Reshaping a nanobody against a Dreissena polymorpha C-type lectin

The target is a C-type lectin domain-containing protein from Dreissena polymorpha: MRLIIVLSFVVSQCIVSYQQSMTRCPDGWVYFRQSCYQFADEMKFSLTEATHHCSSRHAHLAKVESKAEDLFLQDFAGRLYKHVPDHTFANSFWLGGTDSNIEGIWTWYSDDSDLIYTSWPQGHPGPTGDHQDCLILFAPNNYQWYDFECEILAHPLCEIELNVEAAAVVIG

The starting nanobody, numbered sequentially rather than by an antibody scheme: QVQLVESGGGLVQPRGSLRLSCAASGFTERAIAMSWYRQAPGKEREMVSTIYFSIGFTNYSDSVKGRFTISRDNAKNTVYLHMNSLKPEDTAVYYCNAESRKVNPWGQGTQVTVSS

In silico complex, binder last:
């Protein structure tokens, strides 16, 4: 409603039509700072299958670009399982980071950009062969970053970035 | 035919030590993790410790942190639970569990009894 006034006044028509479909997240998705996230915790896929799952929804595996985004994902994932006494690998989520192209050089799968923000625990990413080239939010250690084999099955975490105009915020 | 066999349980005095072993066989794929769980009479089974093989991460329940250590021997395909400073509250049947992509087998359990 306040955003509609802003959209009708300052935002281009092509952005407005795109933003109207994305001014709110799809059902079951979570809004945070110009993005919508799907914690697809009903599914377990390899990294490749998880990528296809997100793509079929016009999304991509989550790209974590800031500490605020990282903390939000950690907190929300933890709240999904707040009533589970054991935090096991089964509660872990795929992110979009990989070093498959050049060993030891991590990039985001969606756009091949380098990881600028990182949140690796000490000693990680570890020494790996070609098979430990994928980034996961690892449930057993508070959804911190770990490098795992891309063929392991974990939940997809999908992201849709909204346009800046779609994410206009009422500053209080 | 994935099999997990626990051993090393027994009767021990308070503040004593035990080492439990879990020998794994029959896996056709790499295990992601192996865990120790325990169940005291009349209580729910609870996680004690887990080791994640590829990343070297170990996890402990709060009740055993600083007293128990999980470790592995890749040459023998065996995981250990080193139990120190044992308390009567540690009395339980201890179960080994493995996590892989296809199967999550359990062992039959080994009894640990801590008595004064």
């Amino acid at each position: 409603m306040r955003l509609i006034i802003v959209l009708s006044f300052v935002v281009s028509q092509c952005i407005v039509s795109y933003q109207q479909s994305m001014t709110r997240c799809p059902d079951g998705w979570v809004y945070f700072r110009q993005s919508c996230y799907q914690f697809a915790d009903e599914m377990k896929f390899s990294l490749t299958e998880a990528t296809h799952h997100c793509s079929s929804r016009h999304a991509h595996l989550a790209k974590v670009e800031s500490k605020a985004e990282d903390l939000f994902l950690q907190d929300f994932a933890g709240r999904l399982y707040k009533h589970v006494p054991d935090h096991t690998f089964a509660n872990s989520f795929w992110l979009g980071g990989t070093d498959s192209n050049i060993e030891g050089i991590w990039t985001w799968y969606s756009d091949d950009s380098d990881l600028i923000y990182t949140s690796w625990p000490q000693g990680h990413p570890g020494p790996t062969g070609d098979h430990q080239d994928c980034l996961i939010l690892f449930a057993p250690n508070n959804y911190q970053w770990y490098d795992f084999e891309c063929e392991i099955l974990a939940h997809p975490l999908c992201e849709i970035e909204l346009n800046v105009e779609a994410a206009a915020v009422v500053i209080g | 035919q994935v099999q997990l066999v626990e051993s090393g349980g027994g009767l021990v005095q308070p503040r004593g030590s035990l080492r439990l072993s879990c020998a794994a066989s029959g896996f056709t794929e790499r295990a992601i993790a192996m865990s120790w769980y325990r169940q005291a009479p009349g209580k729910e089974r609870e996680m004690v410790s887990t080791i994640y093989f590829s990343i070297g991460f170990t996890n402990y329940s709060d009740s055993v942190k600083g007293r128990f250590t999980i470790s592995r021997d890749n040459a023998k395909n065996t995981v250990y639970l080193h139990m120190n400073s044992l308390k009567p509250e540690d009395t339980a049947v201890y179960y080994c569990n493995a996590e892989s992509r296809k199967v999550n087998p359990w062992g039959q359990g080994t009894q640990v009894t801590v008595s004064s």

All structures and binding outcomes here are computed predictions, untested by experiment.

Problem 1. The starting design is the first template. Its Ile32 in CDR1 rests on target Ile152, and its Arg101 in CDR3 on target Glu151. Is Ile32Val/Arg101Gly expected to increase affinity?

Solution. No, about the same affinity is expected, and the template stays. Val32 touches target Phe89 and Ile152, Gly101 grazes target Leu153, and binder Ser54 gains a hydrogen bond to target Glu149. Gains and losses may cancel.

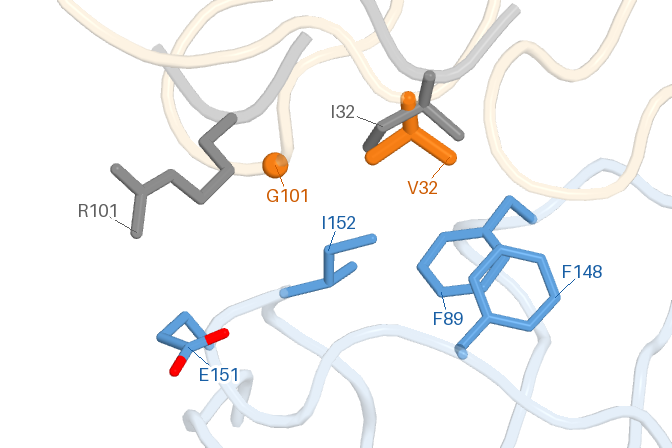
Ile32Val/Arg101Gly near target Phe89, Glu151 and Ile152, with old side chains gray, new ones orange and target residues blue. Dashes in these pictures mark polar contacts in a single prediction; the text goes by what most predictions agree on, which may be fewer bonds.

Problem 2. In CDR2, Tyr52 hydrogen-bonds to the target's Phe89 backbone and contacts Phe89, Phe138 and Pro140. Binder Ile55 sits against target His124, Phe138, Tyr146 and Phe148. How does Tyr52Phe/Ile55Thr stack up against the template?

Solution. It is predicted to fall far behind, with no reliable bound arrangement. Losing the tyrosine hydroxyl could be responsible, as could placing polar threonine among aromatic rings.

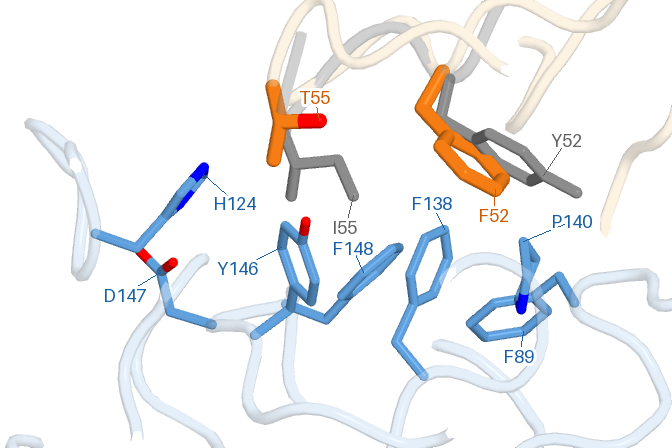
Tyr52Phe/Ile55Thr laid onto the earlier pose, near target Phe89, Phe138 and Tyr146.

Problem 3. Phe57 in CDR2 lies against target Phe138, Pro140 and Asn141. Should Phe57Trp be considered a downgrade?

Solution. No, it is predicted to be a lateral move, and the template keeps phenylalanine. Tryptophan meets the same residues, while binder Arg101 picks up target Leu153. Either aromatic side chain seems to cover this patch adequately.

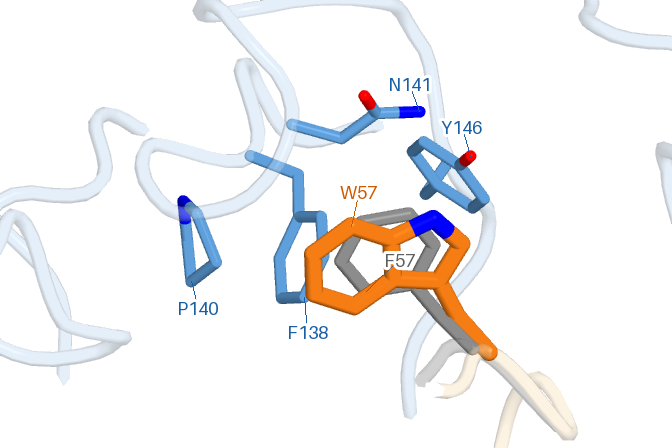
Phe57Trp beside target Phe138, Pro140 and Asn141.

Problem 4. Ser54 in CDR2 only brushes target Gln132 and Phe148. Is Ser54Lys worth making?

Solution. Probably, yes. A gain in binding is predicted, and this becomes the template. Lys54 forms salt bridges with target Asp133 and Asp147 and lies along Asp147, Phe148 and Glu149. Its length and positive charge likely suit an acidic patch that serine cannot fully reach.

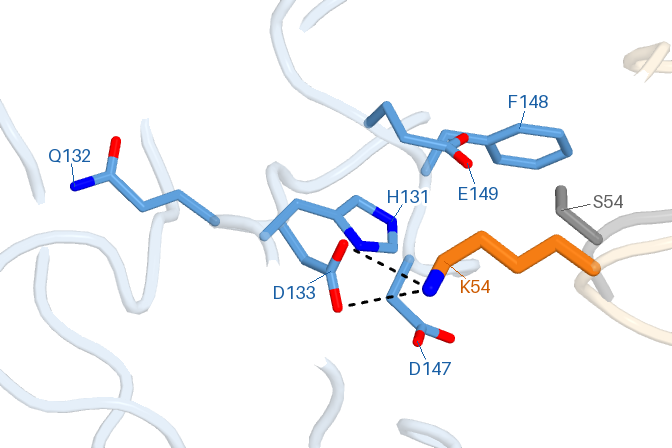
Ser54Lys with target Asp133, Asp147, Phe148 and Glu149.

Problem 5. Arg30 in CDR1 forms a salt bridge with target Glu149. Binder Tyr52 bonds to the target's Phe89 backbone and touches Phe89, Phe138 and Pro140. Does Arg30Thr/Tyr52Leu make the binder less sticky?

Solution. Yes, far less sticky by prediction, and the pair is dropped. No convincing complex emerges. Threonine lacks the charge and leucine the hydroxyl, so either loss may matter.

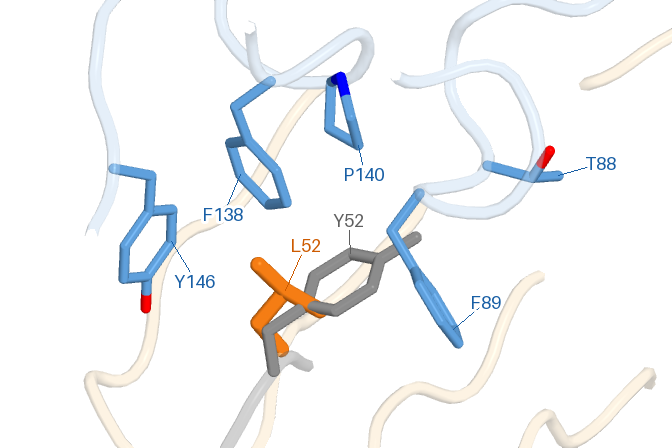
Tyr52Leu near target Phe89, Phe138 and Pro140.

Problem 6. Binder Ile55 contacts target His124, Phe138, Tyr146 and Phe148, and binder Arg101 contacts target Glu151. What does Ile55Val/Arg101Ser do to binding?

Solution. It strengthens predicted binding, and both changes enter the template. Val55 keeps those partners except Phe138, Ser101 meets target Leu153, and binder Ile32 now reaches target Phe89. Smaller side chains may let the loops settle better, though neither change can be credited alone.

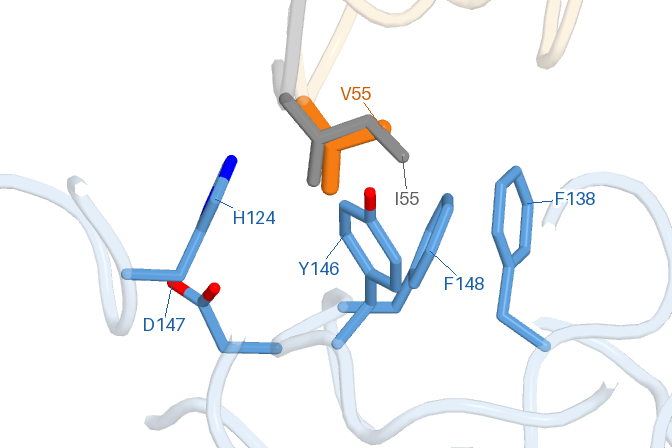
Ile55Val among target His124, Phe138, Tyr146 and Phe148.

Problem 7. Binder Ile32 leans on target Phe89, and binder Val55 on target His124, Tyr146 and Phe148. Is Ile32Pro/Val55Thr expected to increase affinity?

Solution. No, a large decrease is expected, and the template stands. The binder finds no dependable placement. Proline may distort CDR1, while threonine, though shaped like valine, brings a hydroxyl into a largely nonpolar contact.

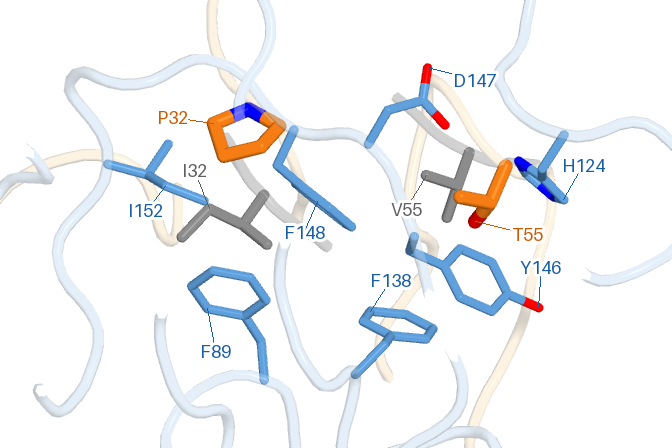
Ile32Pro/Val55Thr with target Phe89, His124, Tyr146 and Phe148.

Problem 8. Binder Ile32 touches target Phe89, and Glu99 in CDR3 hydrogen-bonds to the backbone of target Ala90. How does Ile32Phe/Glu99Arg compare with the template?

Solution. It trails far behind in predicted binding, and its bound position is uncertain. Arginine cannot replace glutamate as a hydrogen-bond acceptor, and phenylalanine may crowd target Phe89. The trial does not separate these possibilities.

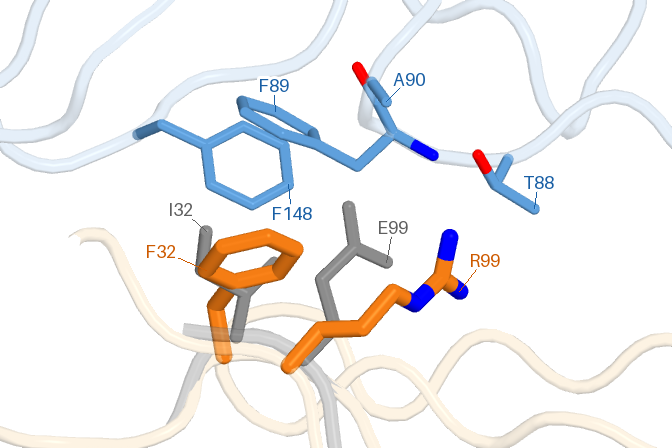
Ile32Phe/Glu99Arg laid onto the earlier pose, near target Phe89 and Ala90.

Problem 9. Ser101 in CDR3 rests against target Leu153. Does Ser101Phe count as a downgrade?

Solution. Yes, a downgrade is predicted, so serine stays. Phe101 contacts target Glu149, Glu151 and Ile152, and binder Lys54 gains contact with target Asp147, but binder Ile32 loses target Phe89. A bulky ring beside acidic residues may shift the binder at the expense of more useful packing.

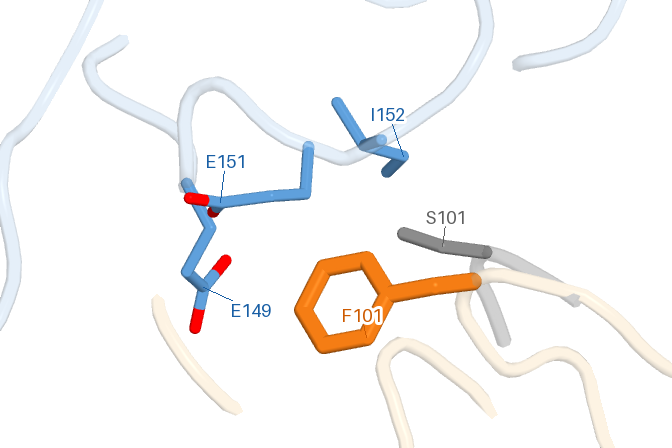
Ser101Phe near target Glu149, Glu151 and Ile152, with the old binder laid onto the new pose.

Problem 10. Binder Arg30 pairs with target Glu149, while binder Tyr52 bonds to the target's Phe89 backbone and covers Phe138 and Pro140. Is Arg30Asn/Tyr52Leu worthwhile?

Solution. Probably not; binding is predicted to fall sharply, and the template is unchanged. No trustworthy complex appears, plausibly because neutral asparagine cannot keep the salt bridge and leucine cannot keep the hydrogen bond.

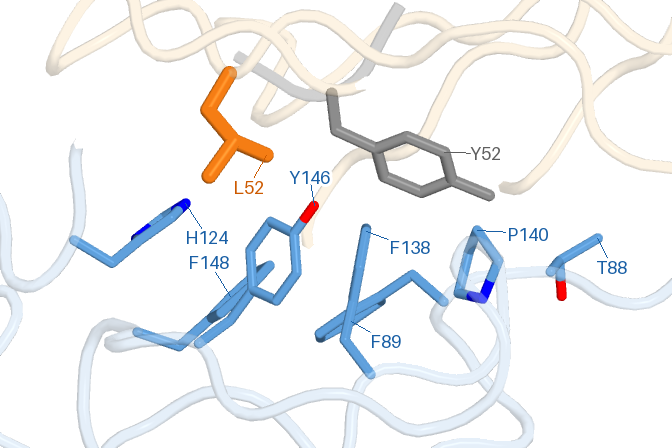
Tyr52Leu with target Phe89, Phe138, Pro140 and Phe148.

Problem 11. Binder Arg30 still engages target Glu149, and binder Tyr52 still meets target Phe89, Phe138 and Pro140. With Arg30Lys/Tyr52Asp, does the binder become less sticky?

Solution. Yes, it is predicted to be much less sticky and is set aside. No clear docking emerges. Lysine preserves the positive charge, so suspicion falls on aspartate against a nonpolar patch, although that change is not isolated.

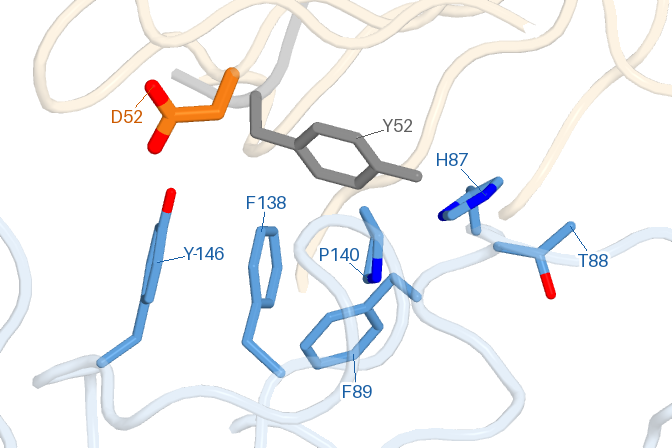
Tyr52Asp beside target Phe89, Phe138 and Pro140.

Problem 12. In CDR3, Glu99 bonds to the target's Ala90 backbone and Ser101 touches target Leu153. What does Glu99Leu/Ser101Gln do to binding?

Solution. It weakens predicted binding, and neither change is kept. Leu99 lies against target Phe89 and Ile152, while Gln101 hydrogen-bonds to target Glu149 and touches Glu151. These contacts apparently fail to repay the loss of the backbone bond and of binder Ile32's contact with target Phe89.

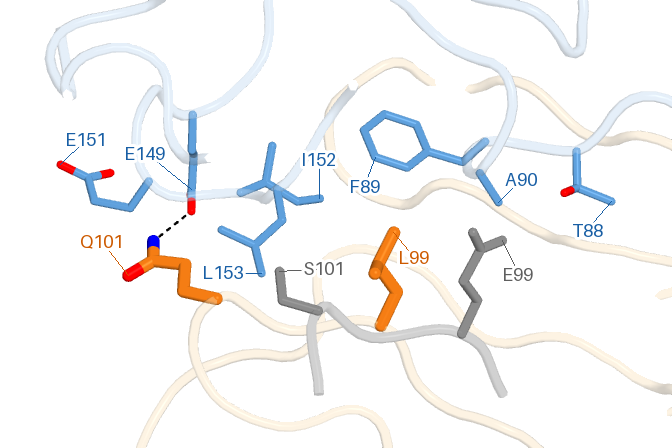
Glu99Leu/Ser101Gln with target Phe89, Ala90, Glu149 and Ile152.

Problem 13. Binder Phe57 covers target Phe138, Pro140 and Asn141, and binder Glu99 bonds to the target's Ala90 backbone. Is Phe57Ser/Glu99Met expected to raise affinity?

Solution. No, a steep drop is expected, and the template remains. The binder cannot be placed reliably, perhaps because it loses an aromatic contact and a hydrogen bond together.

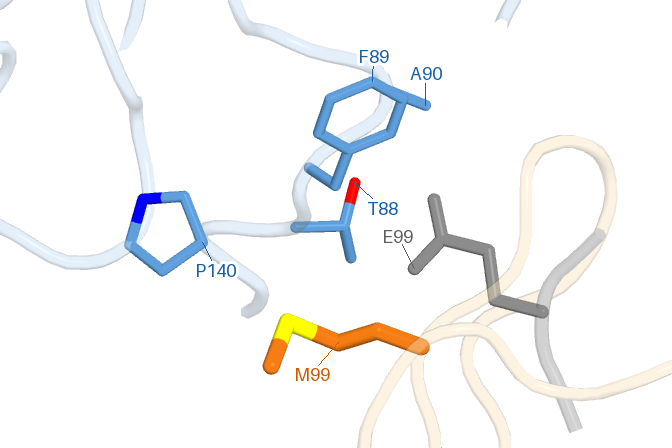
Glu99Met near target Thr88, Phe89 and Ala90.

Problem 14. The ring of binder Phe57 meets target Phe138, Pro140 and Asn141. How does Phe57Thr alone stack up against the template?

Solution. It is predicted to land far behind, without a credible bound arrangement. Since tryptophan is tolerated here, the patch probably needs a broad nonpolar face that threonine cannot supply.

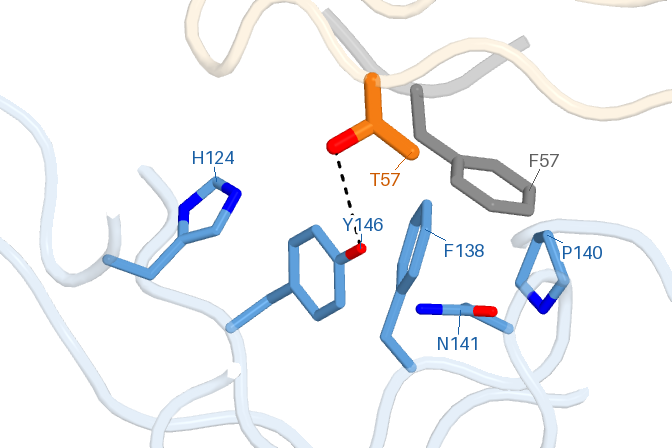
Phe57Thr beside target Phe138, Pro140 and Asn141.

Problem 15. Binder Tyr52 hydrogen-bonds to the target's Phe89 backbone and rests on Phe138 and Pro140. Should Tyr52Ile be considered a downgrade?

Solution. Yes, a large one is predicted, so tyrosine stays. Ile52 still touches target Phe138 and Pro140 and adds Phe148, but the hydrogen bond is gone. Nonpolar contact alone seems insufficient, consistent with every other replacement tried here.

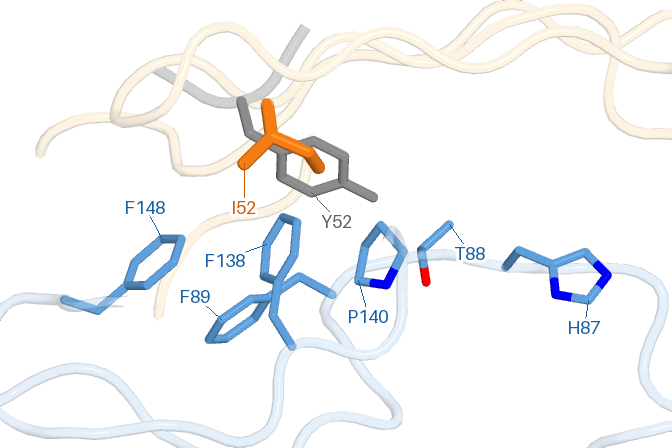
Tyr52Ile with target Phe89, Phe138, Pro140 and Phe148.

Problem 16. Neither Ala33 in CDR1 nor Lys102 in CDR3 touches the target consistently. Is Ala33Ser/Lys102Tyr worth making?

Solution. Probably, yes. Stronger binding is predicted, and both changes join the template. Tyr102 settles against target Leu153, while Ser33 makes no lasting contact. The ring against leucine is a plausible reason, but an indirect contribution from Ser33 cannot be excluded.

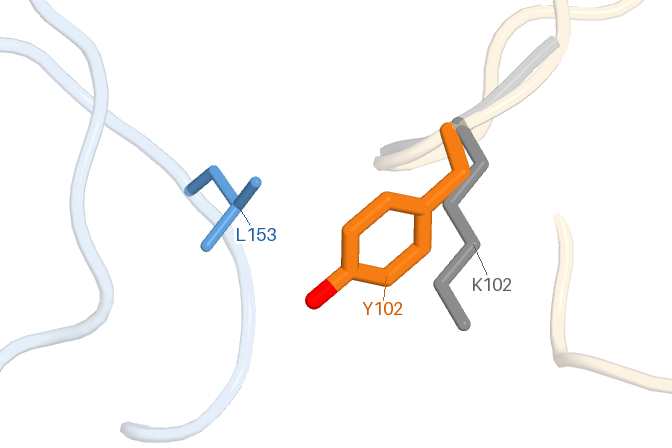
Lys102Tyr beside target Leu153.

The best design overall carries Ala33Ser/Ser54Lys/Ile55Val/Arg101Ser/Lys102Tyr. Its interface is modelled with confidence, and it is predicted to bind far better than the starting design.

Final sequence: QVQLVESGGGLVQPRGSLRLSCAASGFTERAISMSWYRQAPGKEREMVSTIYFKVGFTNYSDSVKGRFTISRDNAKNTVYLHMNSLKPEDTAVYYCNAESSYVNPWGQGTQVTVSS

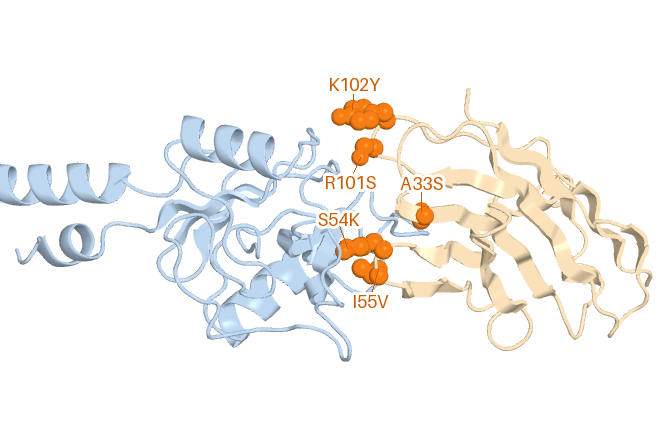
The whole final complex, with the target pale blue, the binder pale orange and side chains that differ from the start as orange spheres.

The predictions favor a binder anchored by CDR2. Position 52 calls for tyrosine, which bonds to the target's Phe89 backbone while covering Phe138 and Pro140. Binder position 57 needs a large aromatic side chain, either phenylalanine or tryptophan. Lysine suits position 54, facing the acidic patch around target Asp133, and a compact nonpolar residue such as valine suits position 55, against target His124, Tyr146 and Phe148.

Around this core, the favored designs keep binder Arg30 paired with target Glu149, binder Ile32 on target Phe89, and binder Glu99 bonded to the target's Ala90 backbone, though none of these positions is changed alone. Framework Met47 touches target Asp86 and is untested. Near target Leu153, the predictions favor a small residue at binder position 101 with tyrosine at 102.

They disfavor replacing Tyr52, putting a small polar residue at 57, or adding a bulky ring at 101. Threonine at 55, proline or phenylalanine at 32, and replacements for Glu99 also look risky, on the evidence of paired changes only.